A binder for this site has to meet two kinds of chemistry at once. The surface offers aromatic and aliphatic side chains that can be buried, but among them lie histidines and acidic groups that give up water readily only for a suitable polar partner. The target is an ADP-ribosylglycohydrolase family protein from Sphingobacteriales, possibly a single domain of it, and the binder is a helical miniprotein of 64 residues. Every structure here is predicted, and every outcome is inferred from those predictions without measurement.

Target sequence: MTFKLGDFFPKKTVDEPFLGLNDPRWEELEGGYRGVCYDASKALKRLEAACNVYQTQEIYLELWVELHHQGDVGIASYYAVPHMVRIAKENGIIDWNVLGLVSLIEIQRHKDNPTIPKALYTTYQNTLSELSGIAASILSENWDLSTASAALTAIAIAKGHIKLGNAIQNLDSEDQIDEFLDQY

Starting binder sequence: MEREEERERERRLLRLVLDEAEERLGGNPTAEELIEILDELMDDNSEFDSDDFRYVAKIIRRVF

The predicted pose of the binder on its target:
Amino acid sequence: MTFKLGDFFPKKTVDEPFLGLNDPRWEELEGGYRGVCYDASKALKRLEAACNVYQTQEIYLELWVELHHQGDVGIASYYAVPHMVRIAKENGIIDWNVLGLVSLIEIQRHKDNPTIPKALYTTYQNTLSELSGIAASILSENWDLSTASAALTAIAIAKGHIKLGNAIQNLDSEDQIDEFLDQY
Amino acid sequence: MEREEERERERRLLRLVLDEAEERLGGNPTAEELIEILDELMDDNSEFDSDDFRYVAKIIRRVF
Repeated sequence: MTFKLGDFFPKKTVDEPFLGLNDPRWEELEGGYRGVCYDASKALKRLEAACNVYQTQEIYLELWVELHHQGDVGIASYYAVPHMVRIAKENGIIDWNVLGLVSLIEIQRHKDNPTIPKALYTTYQNTLSELSGIAASILSENWDLSTASAALTAIAIAKGHIKLGNAIQNLDSEDQIDEFLDQY
Repeated sequence: MEREEERERERRLLRLVLDEAEERLGGNPTAEELIEILDELMDDNSEFDSDDFRYVAKIIRRVF
């Protein structure tokens, strides 16, 4: 007979200030698909190992589609945020991906989504405050519209202006900007 | 579960676009090139509905 430790707990709740990438409980967390578990630790380990921006593209594609789905985010999404920001700072591979995805997760947290674990809150908020420095680190680069939208959103989020970040995030194409401006 | 089936269908559509792009274009396709391929699949494929195509288009524009 195979018993797992989790079989003895009435509630499989993760409430830690940080979830290390070797913690097996990542398998129990949900991302953007309600009722579907997604182990983000594996993608995050691959992101840690990346040596250039090209190696990160397929990894961020996975994170984008697993950690958010049509406005939904999950506990896996929240625990992934400190890792994505830490990894970007450590390896210096910074583009619109970390800025956009972390911001999207925070914006969606304020909507009909799970409450962030209590123990994680301080770490998560400190992580968000670092987004402005990450955006600043790419100021000398030419920005396409997607990069500009993600970077400006991230700065708004880092400064605690969630509604403004949400508005900027939705202005990521000429058509969206034109539609917005037509209201004036 | 319905969510799991939705996830698998969305992944399958995205993979189809990426595989076709690799075959026709080689490496590093642009978002616009991927959207063109996605539009061709919409004309020729009844497995996916308009919500699947809208979702995958959004992902392509965000990631590429």

In the starting model, the binder's first helix presents Arg7, Glu10 and Arg11 to the target's Tyr33, Glu66 and His69. Its third helix lays Ile59, Arg62 and Val63 against the target's Leu61, Trp64 and Val65. Each candidate is compared with the parent, the best design so far.

The first candidate carries tyrosine in place of Ile59, and the predicted effect is strongly negative. In the parent, this third-helix isoleucine rests on the target's Val65, a pairing of compact aliphatic groups. With tyrosine, no reliable binding pose emerges. The ring may be too large for the space, although there are no new contacts to confirm this.

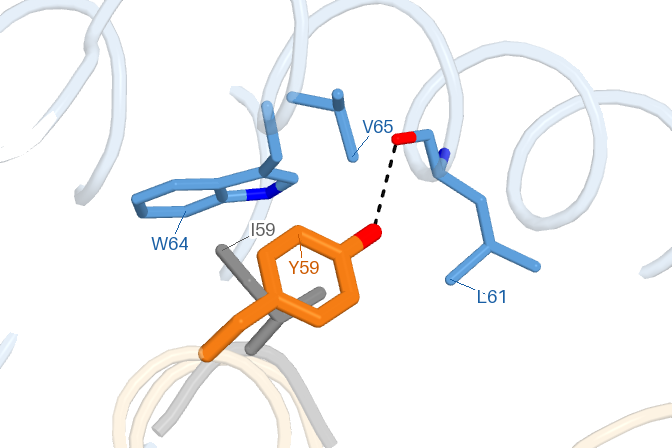
Tyrosine in place of Ile59 near the target's Leu61, Trp64 and Val65, with the old side chain gray, the new one orange and target residues blue. Here and below, any dashes link polar atoms that lie close in one sampled model; some don't hold up in repeat predictions, and the text doesn't count them.

Histidine in place of Arg7, together with glutamine in place of Glu10, has a large negative predicted effect. The arginine lies against the target's Tyr33 and forms a salt bridge with its Glu66, while the glutamate hydrogen-bonds to Tyr33 and His69. The candidate cannot be placed on the target with confidence. Both replacements remove a charge from this polar cluster, and their shares of the loss cannot be separated.

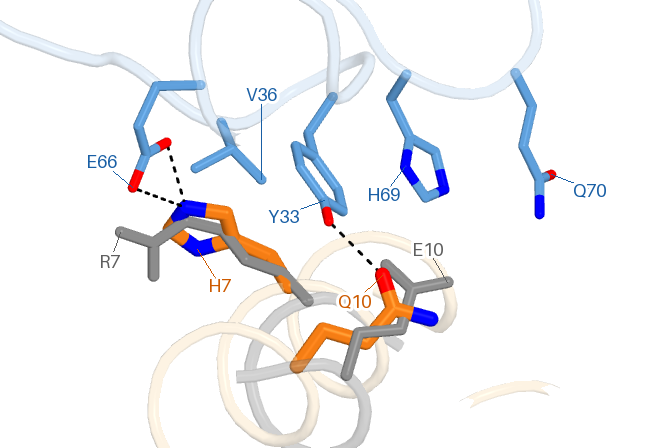
Histidine in place of Arg7 and glutamine in place of Glu10, near the target's Tyr33, Glu66 and His69.

With glutamate in place of Asp19, the predicted effect is neutral. Neither acid makes lasting contact with the target from this first-helix position. A salt bridge between the binder's Arg15 and the target's Glu58 disappears at no evident cost, and the starting design remains the parent.

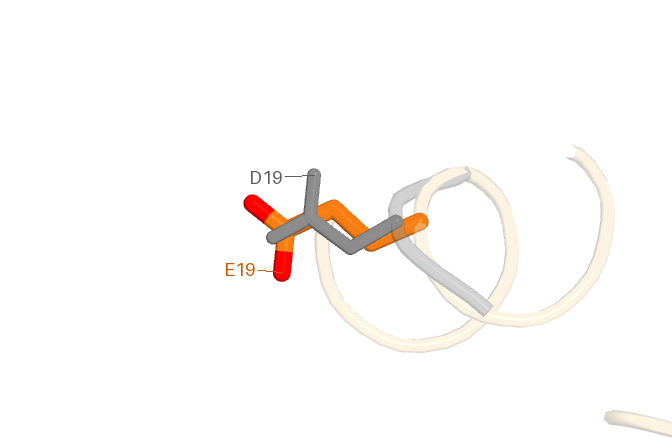
Glutamate in place of Asp19, with no target residue near enough to be shown.

The next candidate has tryptophan in place of Lys58, and the predicted effect is positive. The lysine, on the third helix, has no steady partner, whereas the indole packs against the target's Trp64, His68 and Leu104. A broad, flat ring plausibly covers surface that a flexible, charged chain leaves unused. The gain comes despite the loss of the binder's Arg15 salt bridge and of its Tyr55 contact with the target's Gln70. This candidate becomes the parent.

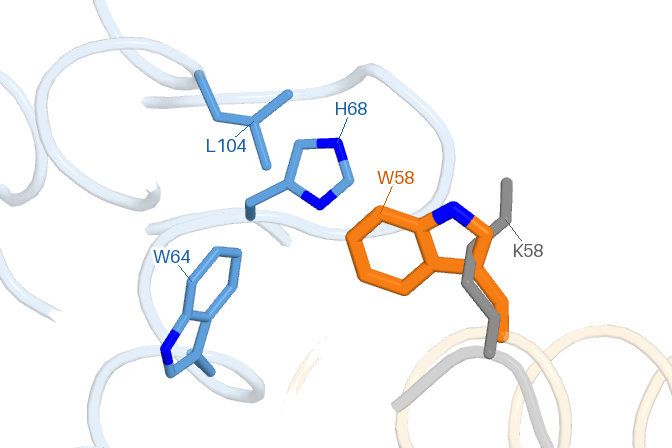
Tryptophan in place of Lys58, with the target's Trp64, His68 and Leu104.

Serine in place of Met1 and lysine in place of Arg62 together give a positive predicted effect. The lysine keeps the arginine's packing on the target's Trp64 and adds a salt bridge to Asp172 and a backbone hydrogen bond with Trp96. The terminal serine only grazes the target's Val36, where methionine had no stable contact, but the binder's Arg3 now settles against Tyr33 and Val36. The lysine's new polar contacts are an attractive explanation, yet neither replacement is tested alone. Both are carried forward in the new parent.

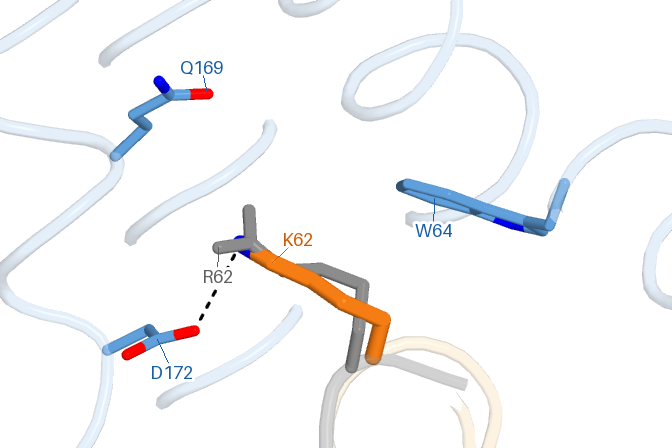
Lysine in place of Arg62, with the target's Trp64, Gln169 and Asp172.

For alanine in place of Arg11, the predicted effect is negligible. This first-helix arginine hydrogen-bonds to the target's Tyr33 and the backbone of Val65, packs on that valine and pairs with Glu66, and alanine keeps none of this. The contacts do not explain the tolerance. Perhaps the binder's Arg7 is partner enough for Glu66, or alanine's preference for helices offsets the loss. The parent is retained.

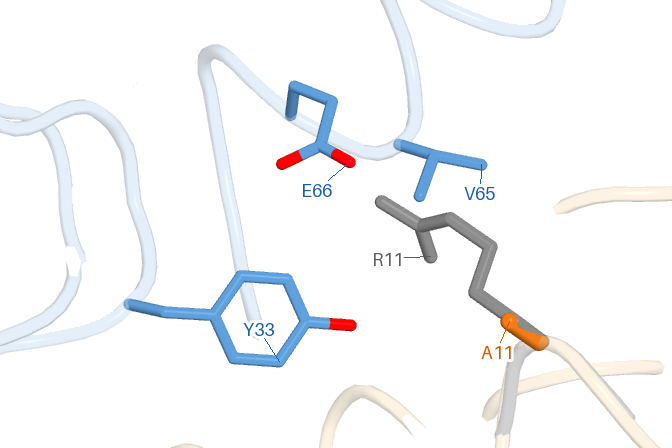
Alanine in place of Arg11, with the target's Tyr33, Val65 and Glu66.

Serine in place of Arg7 has a negative predicted effect. Serine still touches the target's Tyr33 but has neither the reach nor the charge to pair with Glu66, and the binder's Arg3 loses its hold on Tyr33 and Val36. The two arginines that share Glu66 thus appear unequal, perhaps because Arg7 also helps to seat the start of the helix.

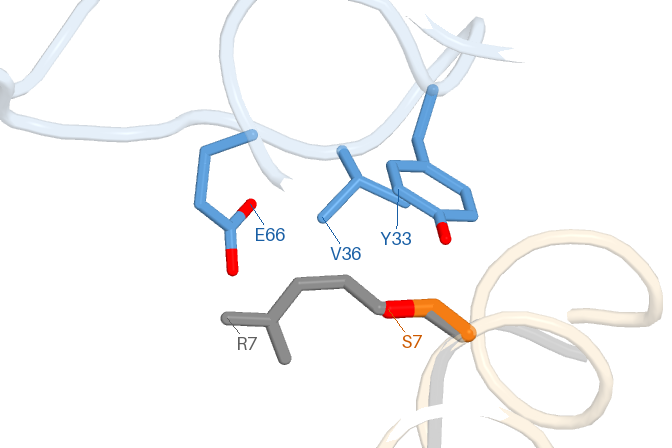
Serine in place of Arg7, with the target's Tyr33, Val36 and Glu66.

Glutamine in place of Glu6 leaves the prediction essentially unchanged. Acid and amide alike only brush the target's His69 and Gln70, which suggests that charge matters little at this peripheral position on the first helix.

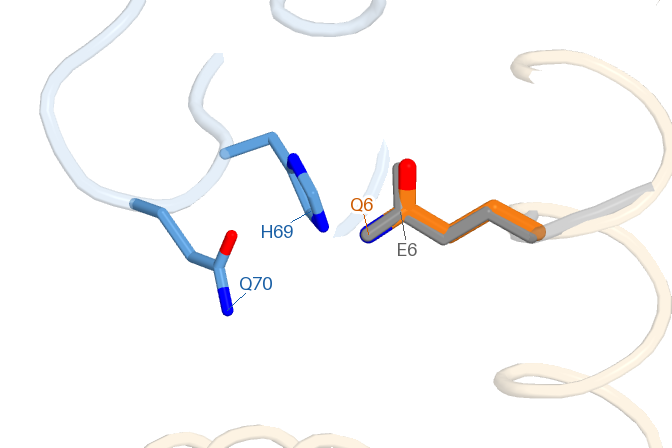
Glutamine in place of Glu6, beside the target's His69 and Gln70.

When aspartate in place of Glu6 is combined with isoleucine in place of Arg11, the predicted effect is neutral. The aspartate trades faint contact with the target's His69 and Gln70 for faint contact with Tyr33. Isoleucine preserves the packing on the target's Val65 but none of the arginine's polar bonds, and the binder's Arg3 gains contact with the target's Arg34. As with alanine, the polar contacts of position 11 seem dispensable. Neither replacement is kept.

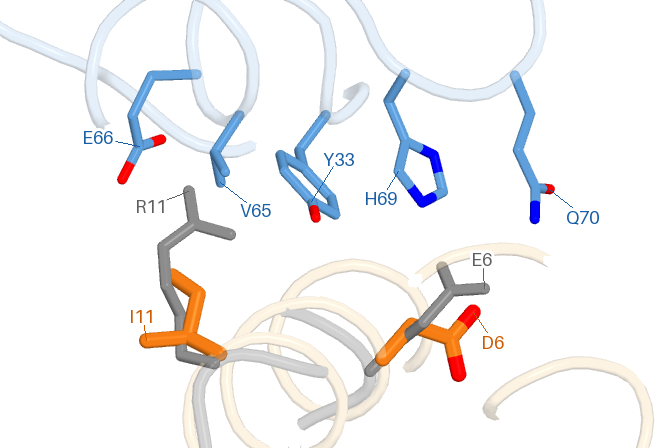
Isoleucine in place of Arg11 and aspartate in place of Glu6, near the target's Tyr33, Val65, Glu66 and His69.

Proline in place of Arg7 produces a strongly negative predicted effect. Contact with the target's Tyr33 survives, but the bridge to Glu66 is gone, and the binder's Arg3 and Glu4 both lose their packing on the target. Proline lacks the amide hydrogen that a helix needs, so distortion of the backbone may explain why it fares worse than serine.

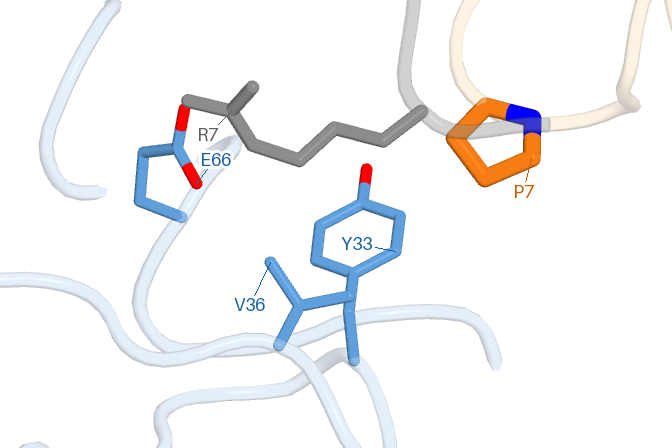
Proline in place of Arg7, with the target's Tyr33, Val36 and Glu66.

A candidate with tryptophan in place of Glu4 and asparagine in place of Arg7 shows a large negative predicted effect. Tryptophan packs on the target's Val36, as glutamate does, and asparagine stays against Tyr33 without bridging to Glu66. The binder's Arg3 again loses its packing, and the hydrogen bond to the target's Tyr33 passes from the binder's Glu10 to its Tyr55. The result fits the other losses of Arg7, though the tryptophan may contribute.

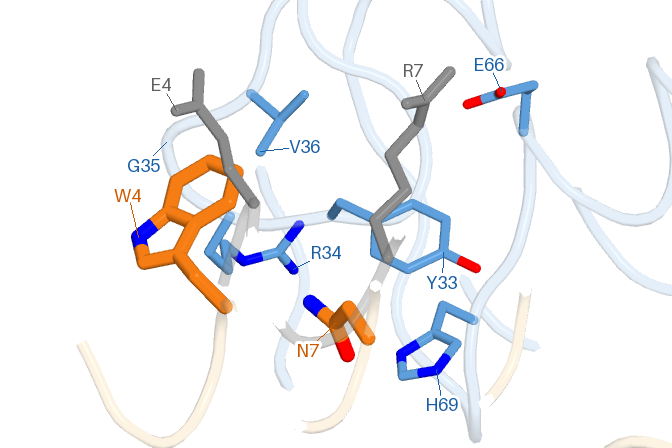
Asparagine in place of Arg7 and tryptophan in place of Glu4, near the target's Tyr33, Val36 and Glu66.

With serine in place of Ile59, the predicted effect is negative. The small polar side chain only skims the target's Leu61 and Val65, where isoleucine packs against the valine. New contacts form elsewhere, from the binder's Asn28 to the target's Tyr54 and from its Tyr55 to Val65 and the His68 backbone, but they do not compensate. Taken with the tyrosine result, this suggests that position 59 needs a nonpolar group of intermediate size.

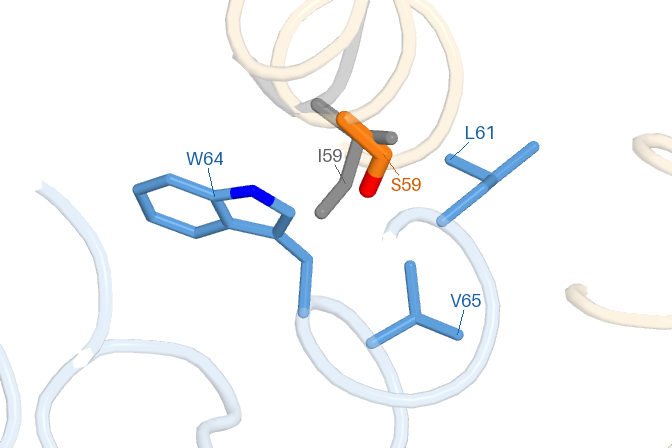
Serine in place of Ile59, with the target's Leu61, Trp64 and Val65.

The predicted effect of lysine in place of Glu4, paired with aspartate in place of Glu10, is negative. Lysine maintains the contact with the target's Val36. Aspartate, shorter than glutamate by a methylene group, keeps the hydrogen bond to the target's Tyr33 but neither bonds to nor packs on His69. The binder's Glu6 takes up a hydrogen bond to that histidine and its Tyr55 regains the target's Gln70, apparently without making up the difference.

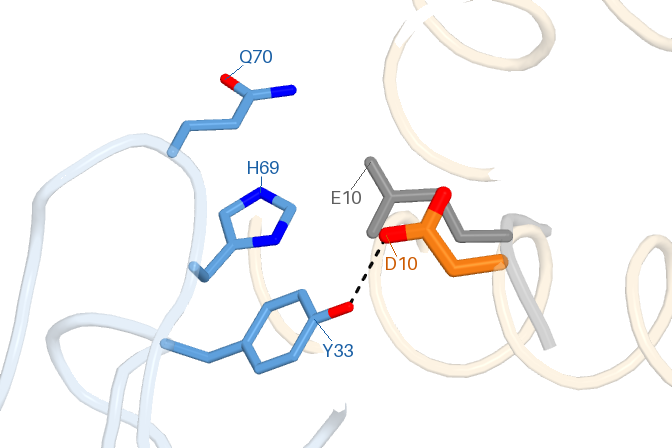
Aspartate in place of Glu10, with the target's Tyr33, His69 and Gln70.

Aspartate in place of Glu4 with asparagine in place of Glu10 has a strongly negative predicted effect. Contact from position 4 to the target's Val36 dwindles, and asparagine holds Tyr33 but leaves His69 to the binder's Glu6. The third helix is also affected: Trp58 loses the target's Leu104 and Lys62 its backbone bond with Trp96, although Val63 gains contact with that tryptophan. Losing both length and charge at position 10 may deepen the penalty, but the accompanying replacement prevents a firm assignment.

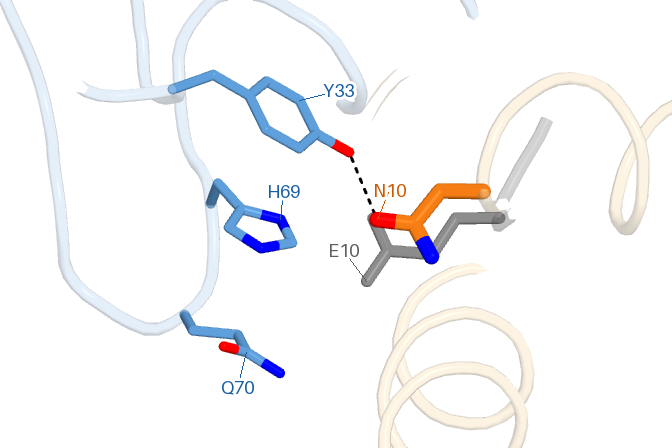
Asparagine in place of Glu10, with the target's Tyr33, His69 and Gln70.

Tyrosine in place of Phe64 is neutral in its predicted effect. The binder's terminal phenylalanine rests on the target's Leu61, and tyrosine touches it more lightly. This contact at the end of the chain seems to bear little load, and the parent stands.

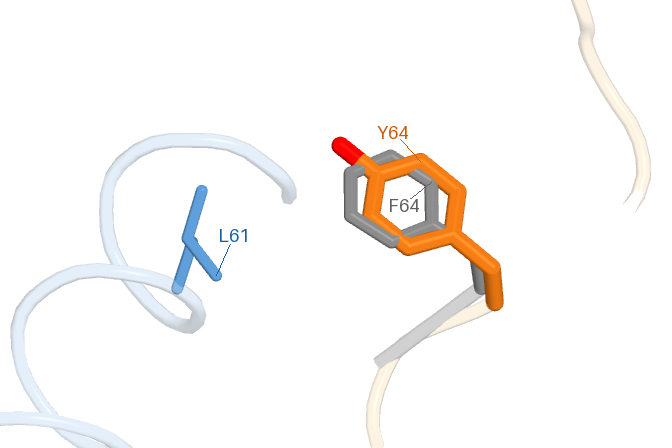
Tyrosine in place of Phe64, beside the target's Leu61.

For aspartate in place of Glu10 alongside phenylalanine in place of Leu41, the predicted effect is negative. Position 41, on the second helix, stays clear of the target with either side chain. Aspartate again keeps the target's Tyr33 and loses His69, with the same new contacts from the binder's Glu6 and Tyr55. A similar penalty with two different companion replacements points to the shortened acid as the likely cause.

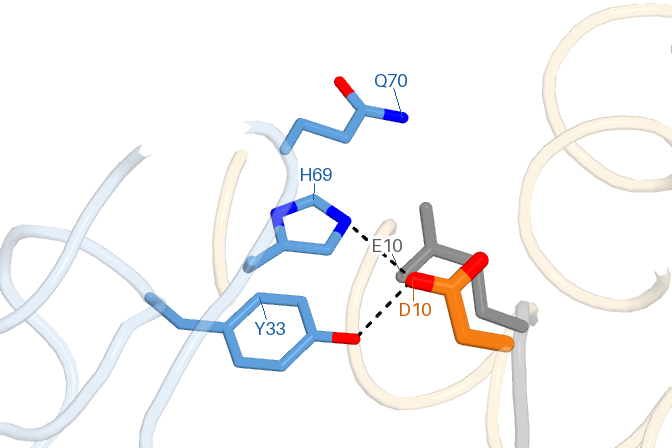
Aspartate in place of Glu10, shown near the target's Tyr33, His69 and Gln70.

Tyrosine in place of Glu6 gives a negative predicted effect. The glutamate's light contact with the target's His69 and Gln70 vanishes, and the ring finds no regular partner. The binder's Arg3 also moves from the target's Tyr33 and Val36 to Arg34. Since glutamine and aspartate are tolerated here, the bulky ring may be unsettling the start of the helix.

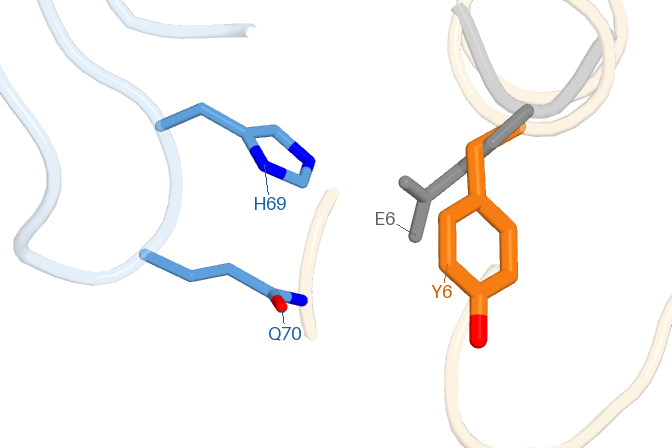
Tyrosine in place of Glu6, near the target's His69 and Gln70.

The best design overall is therefore the parent that carries serine in place of Met1, tryptophan in place of Lys58 and lysine in place of Arg62. Its interface is modelled with confidence, and the combined predicted effect relative to the start is strongly positive.

Final binder sequence: SEREEERERERRLLRLVLDEAEERLGGNPTAEELIEILDELMDDNSEFDSDDFRYVAWIIRKVF

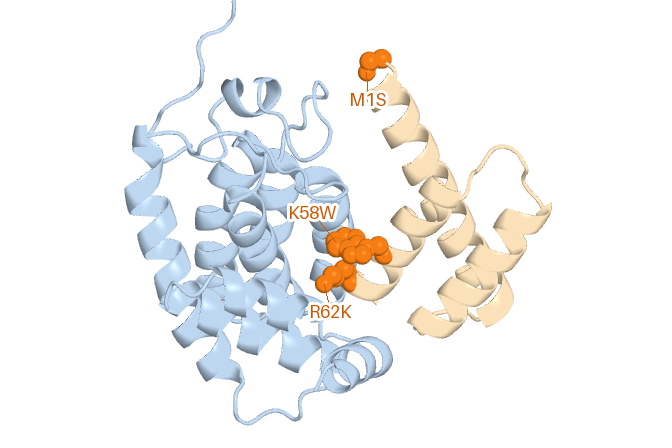
The final complex, with the target pale blue, the binder pale orange and the side chains that differ from the start as orange spheres.

The predictions favor a binder that meets this target with long, charged side chains on its first helix and fitted nonpolar ones on its third. On the first, they favor arginine at position 7, reaching the target's Glu66 across Tyr33, and glutamate at position 10, spanning Tyr33 and His69. On the third, they favor a medium aliphatic group such as isoleucine at position 59 against the target's Val65, and tryptophan at position 58 against Trp64, His68 and Leu104. Lysine at position 62, paired with the target's Asp172, belongs to the favored design, though its benefit is not separated from that of the binder's Ser1. Binder positions 11, 19 and 64 accept the alternatives tried, as does position 6 when it remains modest in size and polar. The predictions weigh against shortening or neutralizing the side chains at 7 and 10, against proline at 7, against an aromatic ring at 6, and against either a bulky ring or a small polar group at 59.